# Fitting a minibinder to the surface of GlpP

This site on GlpP, the glycerol-3-phosphate responsive antiterminator from Halanaerobiales, mixes nonpolar side chains with charged groups and exposed loop backbone. A binder has to cover the greasy patches while compensating any polar group that it separates from water.

Target sequence: MSYLAKILNQSPVIAAVKSISDIQKVPEKINVILILYTDIFYLEKMIDLAVAKDLLVLLHVDLFKGLSRDEYGIKYLAQKTGIDGIVSTKGYLIKAAKKHNLIAVQRLFILDSSAFEKALRIVNDAQPDFIEVLPGLVYPRIAKKLRRRINQPLIAGGMIEKTKDIDDILAAKAIAISTSNKKLWTYRNY

Starting minibinder, 83 residues: MTEEEKKLVKEKAEKILEEIAKIDSDLGIVYLILRKAMTKWAKEKGILTNSKELAQLLNILIDVMMDYYPKNGLGPITFKDII

Structure prediction before any mutation:
């Protein structure tokens, strides 16, 4: 089992962040951040702060600026930045991350039956380590259907607004949720 | 990191890994414990000060784990077995 999965079992909220200020606000019980977008000029500073706070770091690479979106860019991220993994909608970047010893999280946007079947083909081809399903609010409705077809740990992200939404997602056997809503970063803070 | 610092990191990681491996056989748990101990130690020693040094440290930890298990008759492991 992945070391990321073990940490998420203990603390299932991933703080989705956009800035150094957001990282500064991450509470102690959160162990994993997702950098939603940044660039080559700011990434090092964000990672330095994450190291200081003992955070595992996922980087959404689709919106990252300053590196080619190919195997060379992924290799640089793996060898020079200290991130733990990437999040991407692009199967070829998932494959590159796995080749270069990064945790590979496949982001899937599942809005209808056509998107669901396309998502299954993407997963079968790319063989990600984790899957992030968007919109996360919808995840409980499709969880059983999705679980019958895939075995990867599932993260739900997007449109999560209340602690009850998190409760419903976790009851539907997602390993974690991802949210930029700072009010939810204290979920189960006891 | 300097070559001397890499050697110190490797030697320390090997020592800690030997102790952790006696306690737990789950490779993900072993890596988490090793990572936390080594990042704390390297920060205290002034070896880990930035993200480039973090990347070097983490790669050394993986290499140490991949070397340890065959040498101790536990069969080869790959990075996929850790993550």
């Amino acid at each position: 089992m992945s070391y990321l999965a073990k940490i998420l079992n203990q603390s299932p909220v991933i703080a989705a962040v956009k800035s150094i200020s957001d990282i500064q606000k991450v509470p102690e019980k959160i162990n994993v951040i997702l950098i939603l977008y940044t660039d080559i000029f700011y990434l090092e500073k964000m990672i330095d702060l994450a190291v200081a706070k003992d955070l595992l770091v996922l980087l959404h690479v689709d919106l990252f600026k300053g590196l080619s979106r190919d195997e060379y860019g992924i290799k640089y991220l793996a060898q020079k930045t200290g991130i733990d993994g990437i999040v991407s909608t692009k199967g070829y970047l998932i494959k590159a991350a796995k080749k270069h010893n990064l945790i590979a999280v496949q982001r899937l946007f599942i809005l209808d039956s056509s998107a669901f079947e396309k998502a299954l083909r993407i997963v079968n081809d790319a063989q990600p380590d984790f899957i992030e399903v968007l919109p996360g609010l919808v995840y409980p409705r499709i969880a059983k259907k999705l679980r019958r077809r895939i075995n990867q740990p599932l993260i739900a992200g997007g449109m999560i607004e209340k602690t009850k939404d998190i409760d419903d997602i976790l009851a539907a056997k997602a390993i974690a949720i991802s949210t930029s809503n700072k009010k939810l970063w204290t979920y189960r803070n006891y | 990191m300097t070559e001397e610092e890499k050697k110190l990191v490797k030697e320390k990681a090997e020592k800690i890994l030997e102790e952790i491996a006696k306690i737990d056989s789950d490779l993900g748990i072993v890596y988490l414990i090793l990572r936390k101990a080594m990042t704390k130690w390297a920060k205290e020693k002034g070896i880990l000060t930035n993200s480039k040094e973090l990347a070097q440290l983490l790669n050394i930890l993986i290499d140490v784990m991949m070397d340890y298990y065959p040498k101790n008759g536990l069969g080869p492991i790959t990075f996929k077995d850790i993550i």

All structures and outcomes described here were computed from models of the interface, and none was measured. Each trial was built on and compared with the working design, the best one up to that point. Replacements were always in the binder.

## Helix 3 and the C-terminal loop

Leu54Lys was evaluated for its effect on binding, and the prediction was strongly favorable. Leucine, on helix 3, had rested against target Val51 and Gly82. Lysine kept both contacts and added a hydrogen bond to the Gly82 backbone and a salt bridge with target Asp84. Its methylene chain probably stood in for leucine while its charged tip reached polar partners. Binder Arg35 also traded contact with target Leu56 for Tyr3. Lys54 entered the working design.

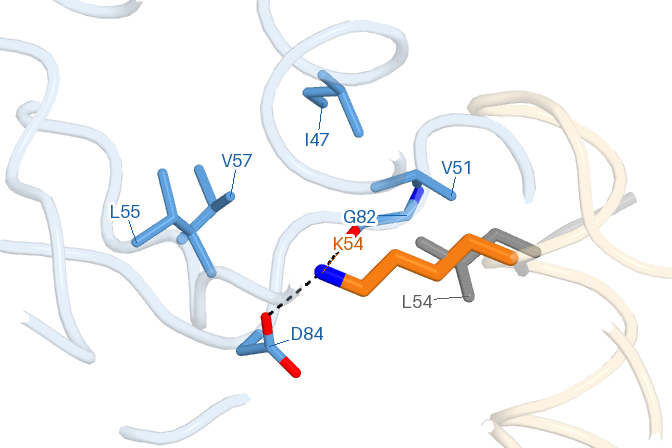
Leu54Lys beside target Val51, Gly82 and Asp84, with the old side chain gray, the new one orange and target residues blue. These views use one predicted model apiece and draw its polar contacts as dashes; the description keeps to bonds found in a majority of the models.

The predicted effect of Lys80Gln + Ile83Val was stronger binding. In the C-terminal loop, binder Lys80 had sat close to target Lys98, and neutral glutamine lay against that residue, plausibly relieving repulsion. Valine kept isoleucine's contacts with target Ile103 and Asp129 but, in this model, lost those with Ser2 and Tyr3. Both replacements were carried forward, their separate contributions unknown.

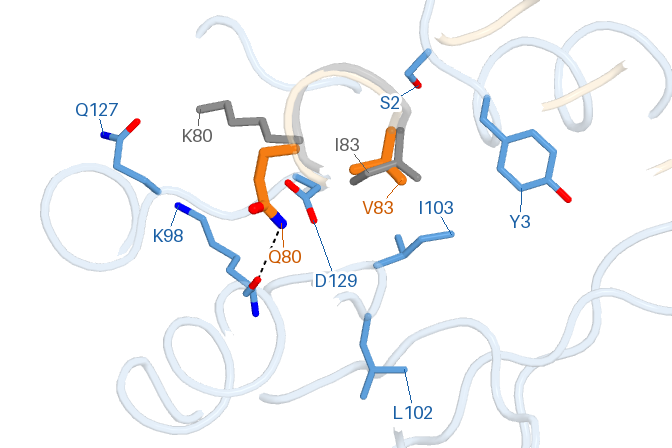
Lys80Gln + Ile83Val with target Ser2, Tyr3, Lys98, Ile103 and Asp129.

Ser51Thr + Phe79Trp gave a much worse predicted binder. On helix 3, Ser51 had nestled among target Glu44, Ile47, Asp48 and Thr81. Threonine gained hydrogen bonds to Glu44 and Asp48 but lost the one to the Thr81 backbone. In the loop, tryptophan exchanged target Ile103 for Tyr3 and hydrogen-bonded to the Leu102 backbone. Added bulk may have been costly, though the contacts did not explain so large a decline. The pair was dropped.

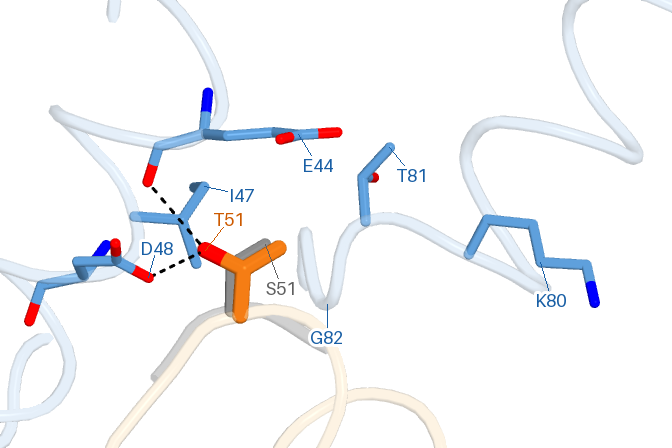
Ser51Thr among target Glu44, Ile47, Asp48 and Thr81.

Met66Ala was expected to leave affinity about the same. Neither side chain at this helix 3 position touched the target consistently, which probably explained the tolerance despite some shifts in other contacts. The working design kept methionine.

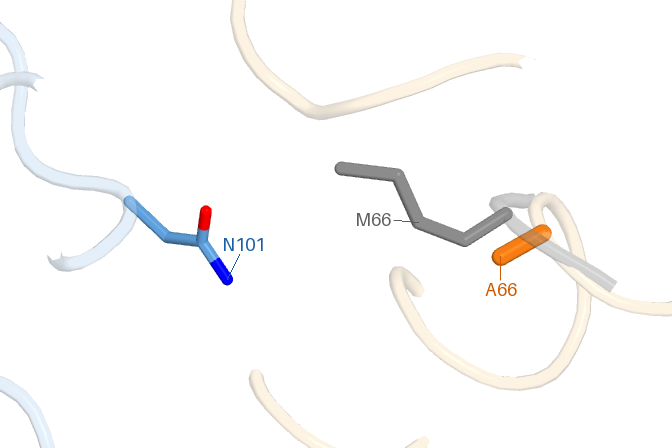
Met66Ala shown with target Asn101.

With Lys54Met + Ile62Phe, the binder was predicted to hold the target far less firmly. Methionine still covered target Val51 and Gly82 but could form neither the salt bridge nor the backbone hydrogen bond. Farther along helix 3, phenylalanine touched target Asn101 as isoleucine had. The missing charge was the likelier cause, although this trial did not isolate it. Neither replacement was kept.

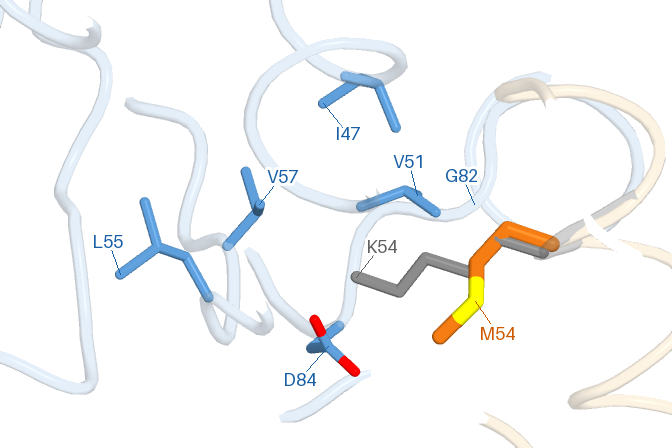
Lys54Met beside target Val51, Gly82 and Asp84.

The binder with Lys54His fell far below the working design in the predictions. Histidine likewise preserved the packing while losing the polar links to target Gly82 and Asp84. It is shorter than lysine and mostly uncharged at neutral pH, so this single replacement supported the inference that the position needed both reach and positive charge. Lysine stayed.

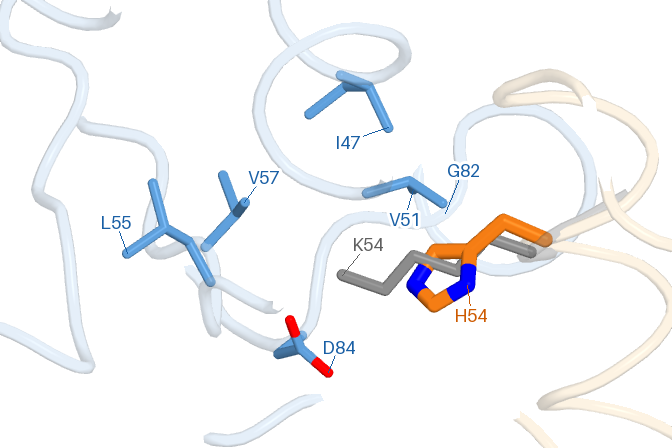
Lys54His beside target Val51, Gly82 and Asp84.

Ile62Ser + Gln80Asn was assessed next, and the computed verdict was strongly unfavorable. Serine added a hydrogen bond to target Asn101, while the shorter asparagine only grazed Lys98 and Lys99. The binder shifted, and its helix 2 lost contacts with target Tyr3 and Lys6. A new hydrogen bond apparently could not offset the wider rearrangement, and the pair was discarded.

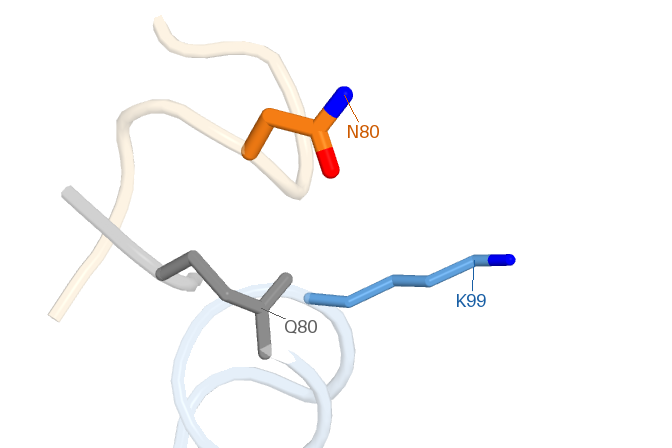
Gln80Asn near target Lys99, with the old binder laid onto the new pose.

## The faces of helices 2 and 3 and their flanking loops

The modelled effect of Leu32Val + Lys54Arg was weaker binding. On helix 2, valine retained target Tyr3 and Lys6 but no longer reached Ile7. Arginine preserved lysine's interactions and added a hydrogen bond to the backbone of target Leu55. Either the lost nonpolar contact or arginine's bulkier tip could have been responsible. The working design was unchanged.

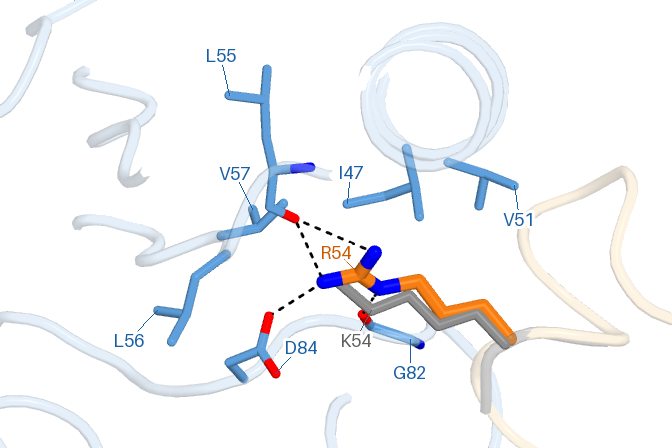
Lys54Arg with target Val51, Leu55, Gly82 and Asp84.

Leu48Asp + Ala55Glu made a far poorer binder in the computation and was rejected. Leu48, in the loop before helix 3, had covered target Val51, and Ala55 had lain against target Lys80 and Thr81. The variant could not be placed reliably, so its contacts were unknown. Stripping water from carboxylates at these formerly nonpolar positions may have been too costly.

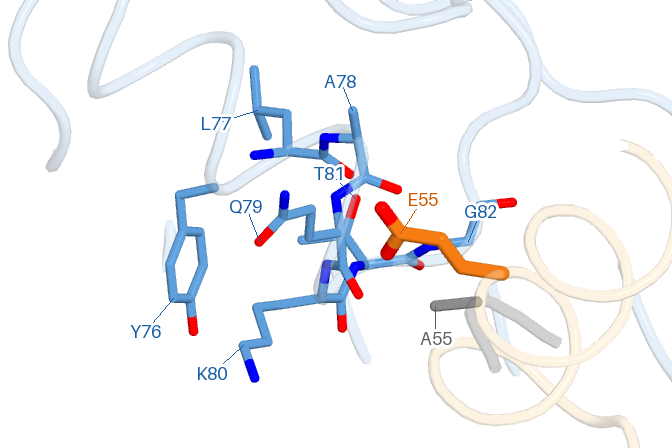
Ala55Glu near target Gln79, Lys80 and Thr81, with the variant laid onto the earlier design's pose.

Arg35Asn + Ala55Asp was expected to lower affinity sharply. Arg35, on helix 2, had formed a salt bridge with target Asp84 and both leaned on and hydrogen-bonded to Tyr3. Again, no trustworthy arrangement emerged. Asparagine lacks arginine's charge and length, while aspartate put another acid at position 55, so either might have done the damage. Both were left behind.

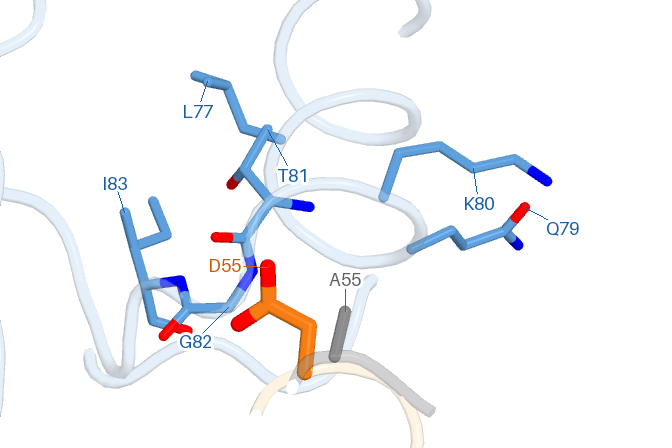
Ala55Asp near target Lys80, Thr81 and Gly82, with the variant laid onto the earlier design's pose.

With Leu58Gln + Asn59Gln + Val83Phe, the modelled hold on the target was much weaker. On helix 3, Gln58 turned a glancing contact into a hydrogen bond with the backbone of target Ile83, while Gln59 lost asparagine's bond to the backbone of target Gln79. The terminal phenylalanine engaged target Ser2 and Tyr3 but left Asp129. Binder Ser51 and Phe79 also lost links to target Thr81 and Ile103, respectively. No single cause stood out, and the set was dropped.

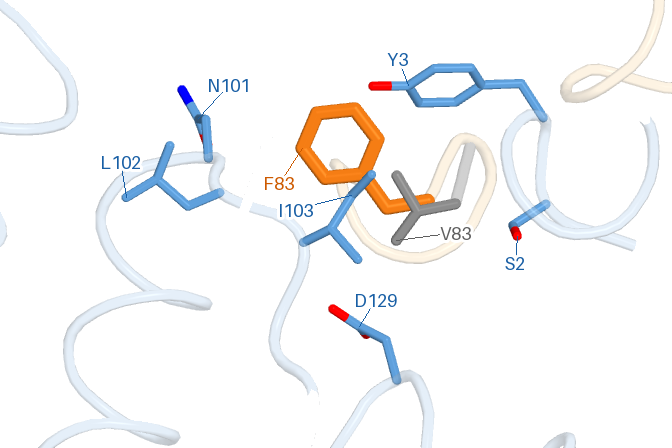
Val83Phe with target Ser2, Tyr3, Ile103 and Asp129.

The binder with Ser51Lys was predicted to underperform the working design by a wide margin. Serine had fitted against target Glu44 and Ile47, with hydrogen bonds to Asp48 and Thr81, whereas the lysine variant had no dependable placement. Nearby acids might seem to invite a positive charge, but there was probably too little room for a long side chain. Serine remained.

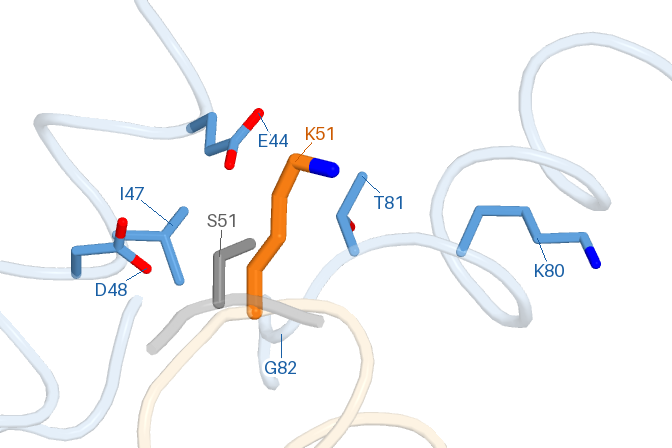
Ser51Lys among target Glu44, Ile47, Asp48 and Thr81.

## The margins of the contact surface

For Ile33Asn + Met38Ala, the computed call on binding was favorable. Neither helix 2 position made lasting contact with the target before or after. Elsewhere, binder Gln80 gained a hydrogen bond to target Lys98, and binder Phe79 lost contact with target Ile103. These shifts did not clearly explain the gain. Both replacements joined the working design.

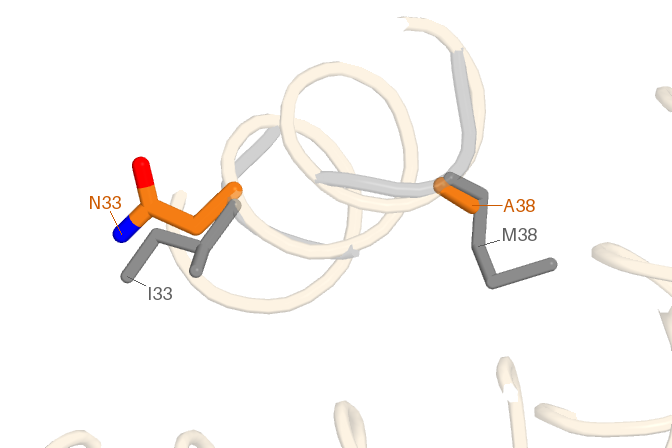
Ile33Asn + Met38Ala, with no target residue close enough to be drawn.

The expected effect of Asp24Glu + Leu27Pro + Asn59Gln was stronger binding. Positions 24 and 27 stayed clear of the target, and Gln59 gave up asparagine's faint contact with target Ala78 and Gln79. Proline at the start of helix 2 might have steadied the backbone, but the contacts offered no explanation. All three were carried forward.

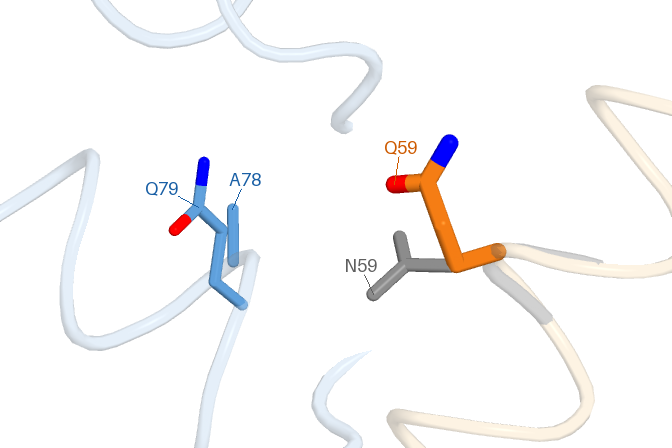
Asn59Gln with target Ala78 and Gln79.

## The start of helix 3 and the chain ends

Ser51Ala produced essentially no change in predicted binding. Alanine lost contact with target Glu44 and the hydrogen bond to Thr81, but still touched Ile47 and bonded through its own backbone to Asp48. Alongside the lysine trial and the paired threonine trial, this suggested that small size mattered more than the hydroxyl. The working design retained serine.

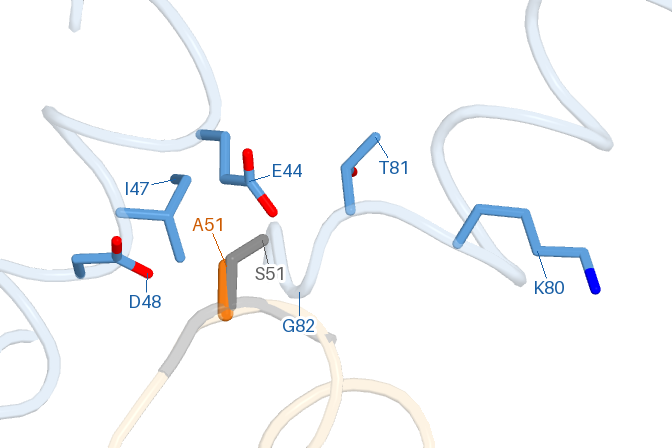
Ser51Ala among target Glu44, Ile47, Asp48 and Thr81.

Asp26Met + Val83Gln was expected to lower affinity. Methionine, in the loop before helix 2, settled against target Met1, which aspartate had only brushed. Glutamine kept target Ile103 and Asp129, added Tyr3, and bonded to Ser2 through its side chain instead of its backbone. The added contacts did not account for the decline, though a polar amide may have suited Ile103 less well than valine did. The pair was not adopted.

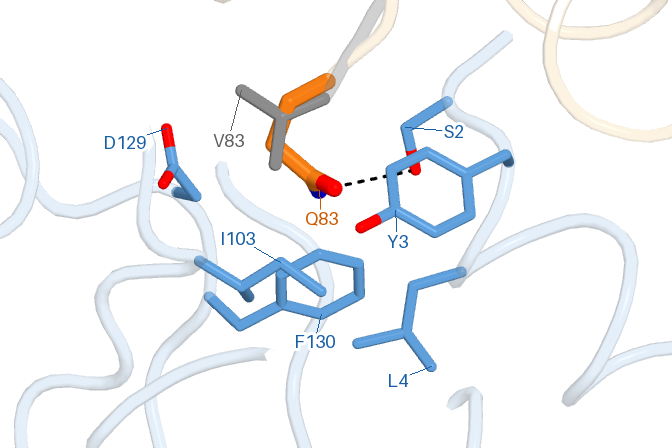
Val83Gln with target Ser2, Tyr3, Ile103 and Asp129.

## The whole interface

The best design carried Asp24Glu + Leu27Pro + Ile33Asn + Met38Ala + Leu54Lys + Asn59Gln + Lys80Gln + Ile83Val. It was predicted to bind far better than the starting design, and its interface was modelled with confidence.

Final sequence: MTEEEKKLVKEKAEKILEEIAKIESDPGIVYLNLRKAATKWAKEKGILTNSKEKAQLLQILIDVMMDYYPKNGLGPITFQDIV

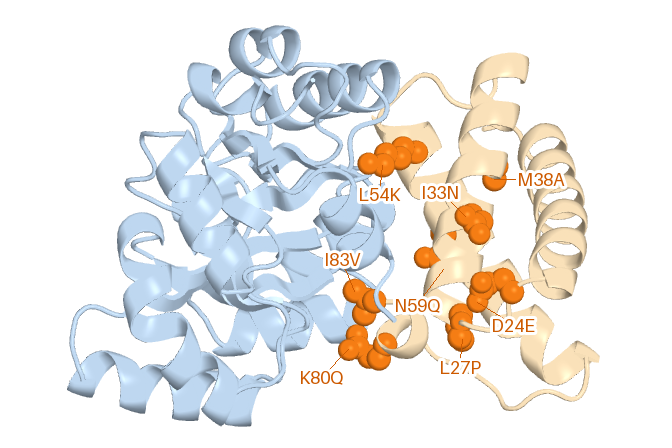
The final complex, with the target pale blue, the binder pale orange and side chains that differ from the start as orange spheres.

The predictions most clearly favored lysine at binder position 54, where it lay across target Val51 and reached Gly82 and Asp84. They also favored a small residue, serine or alanine, at position 51. Around these, binder Arg35 and Lys43 paired with target Asp84 and Asp54, while binder Tyr31, Leu32 and Leu48 covered target Tyr3, Ile7 and Val51, respectively.

Less certainly, because the evidence came from combined replacements, the predictions favored alanine at binder position 55, phenylalanine at 79, neutral glutamine at 80 facing target Lys98, and compact valine at 83 against target Ile103. They argued against removing the charge at binder position 54, adding bulk at 51 or placing an acid at 55, and extra contacts alone were no guarantee of better predicted binding.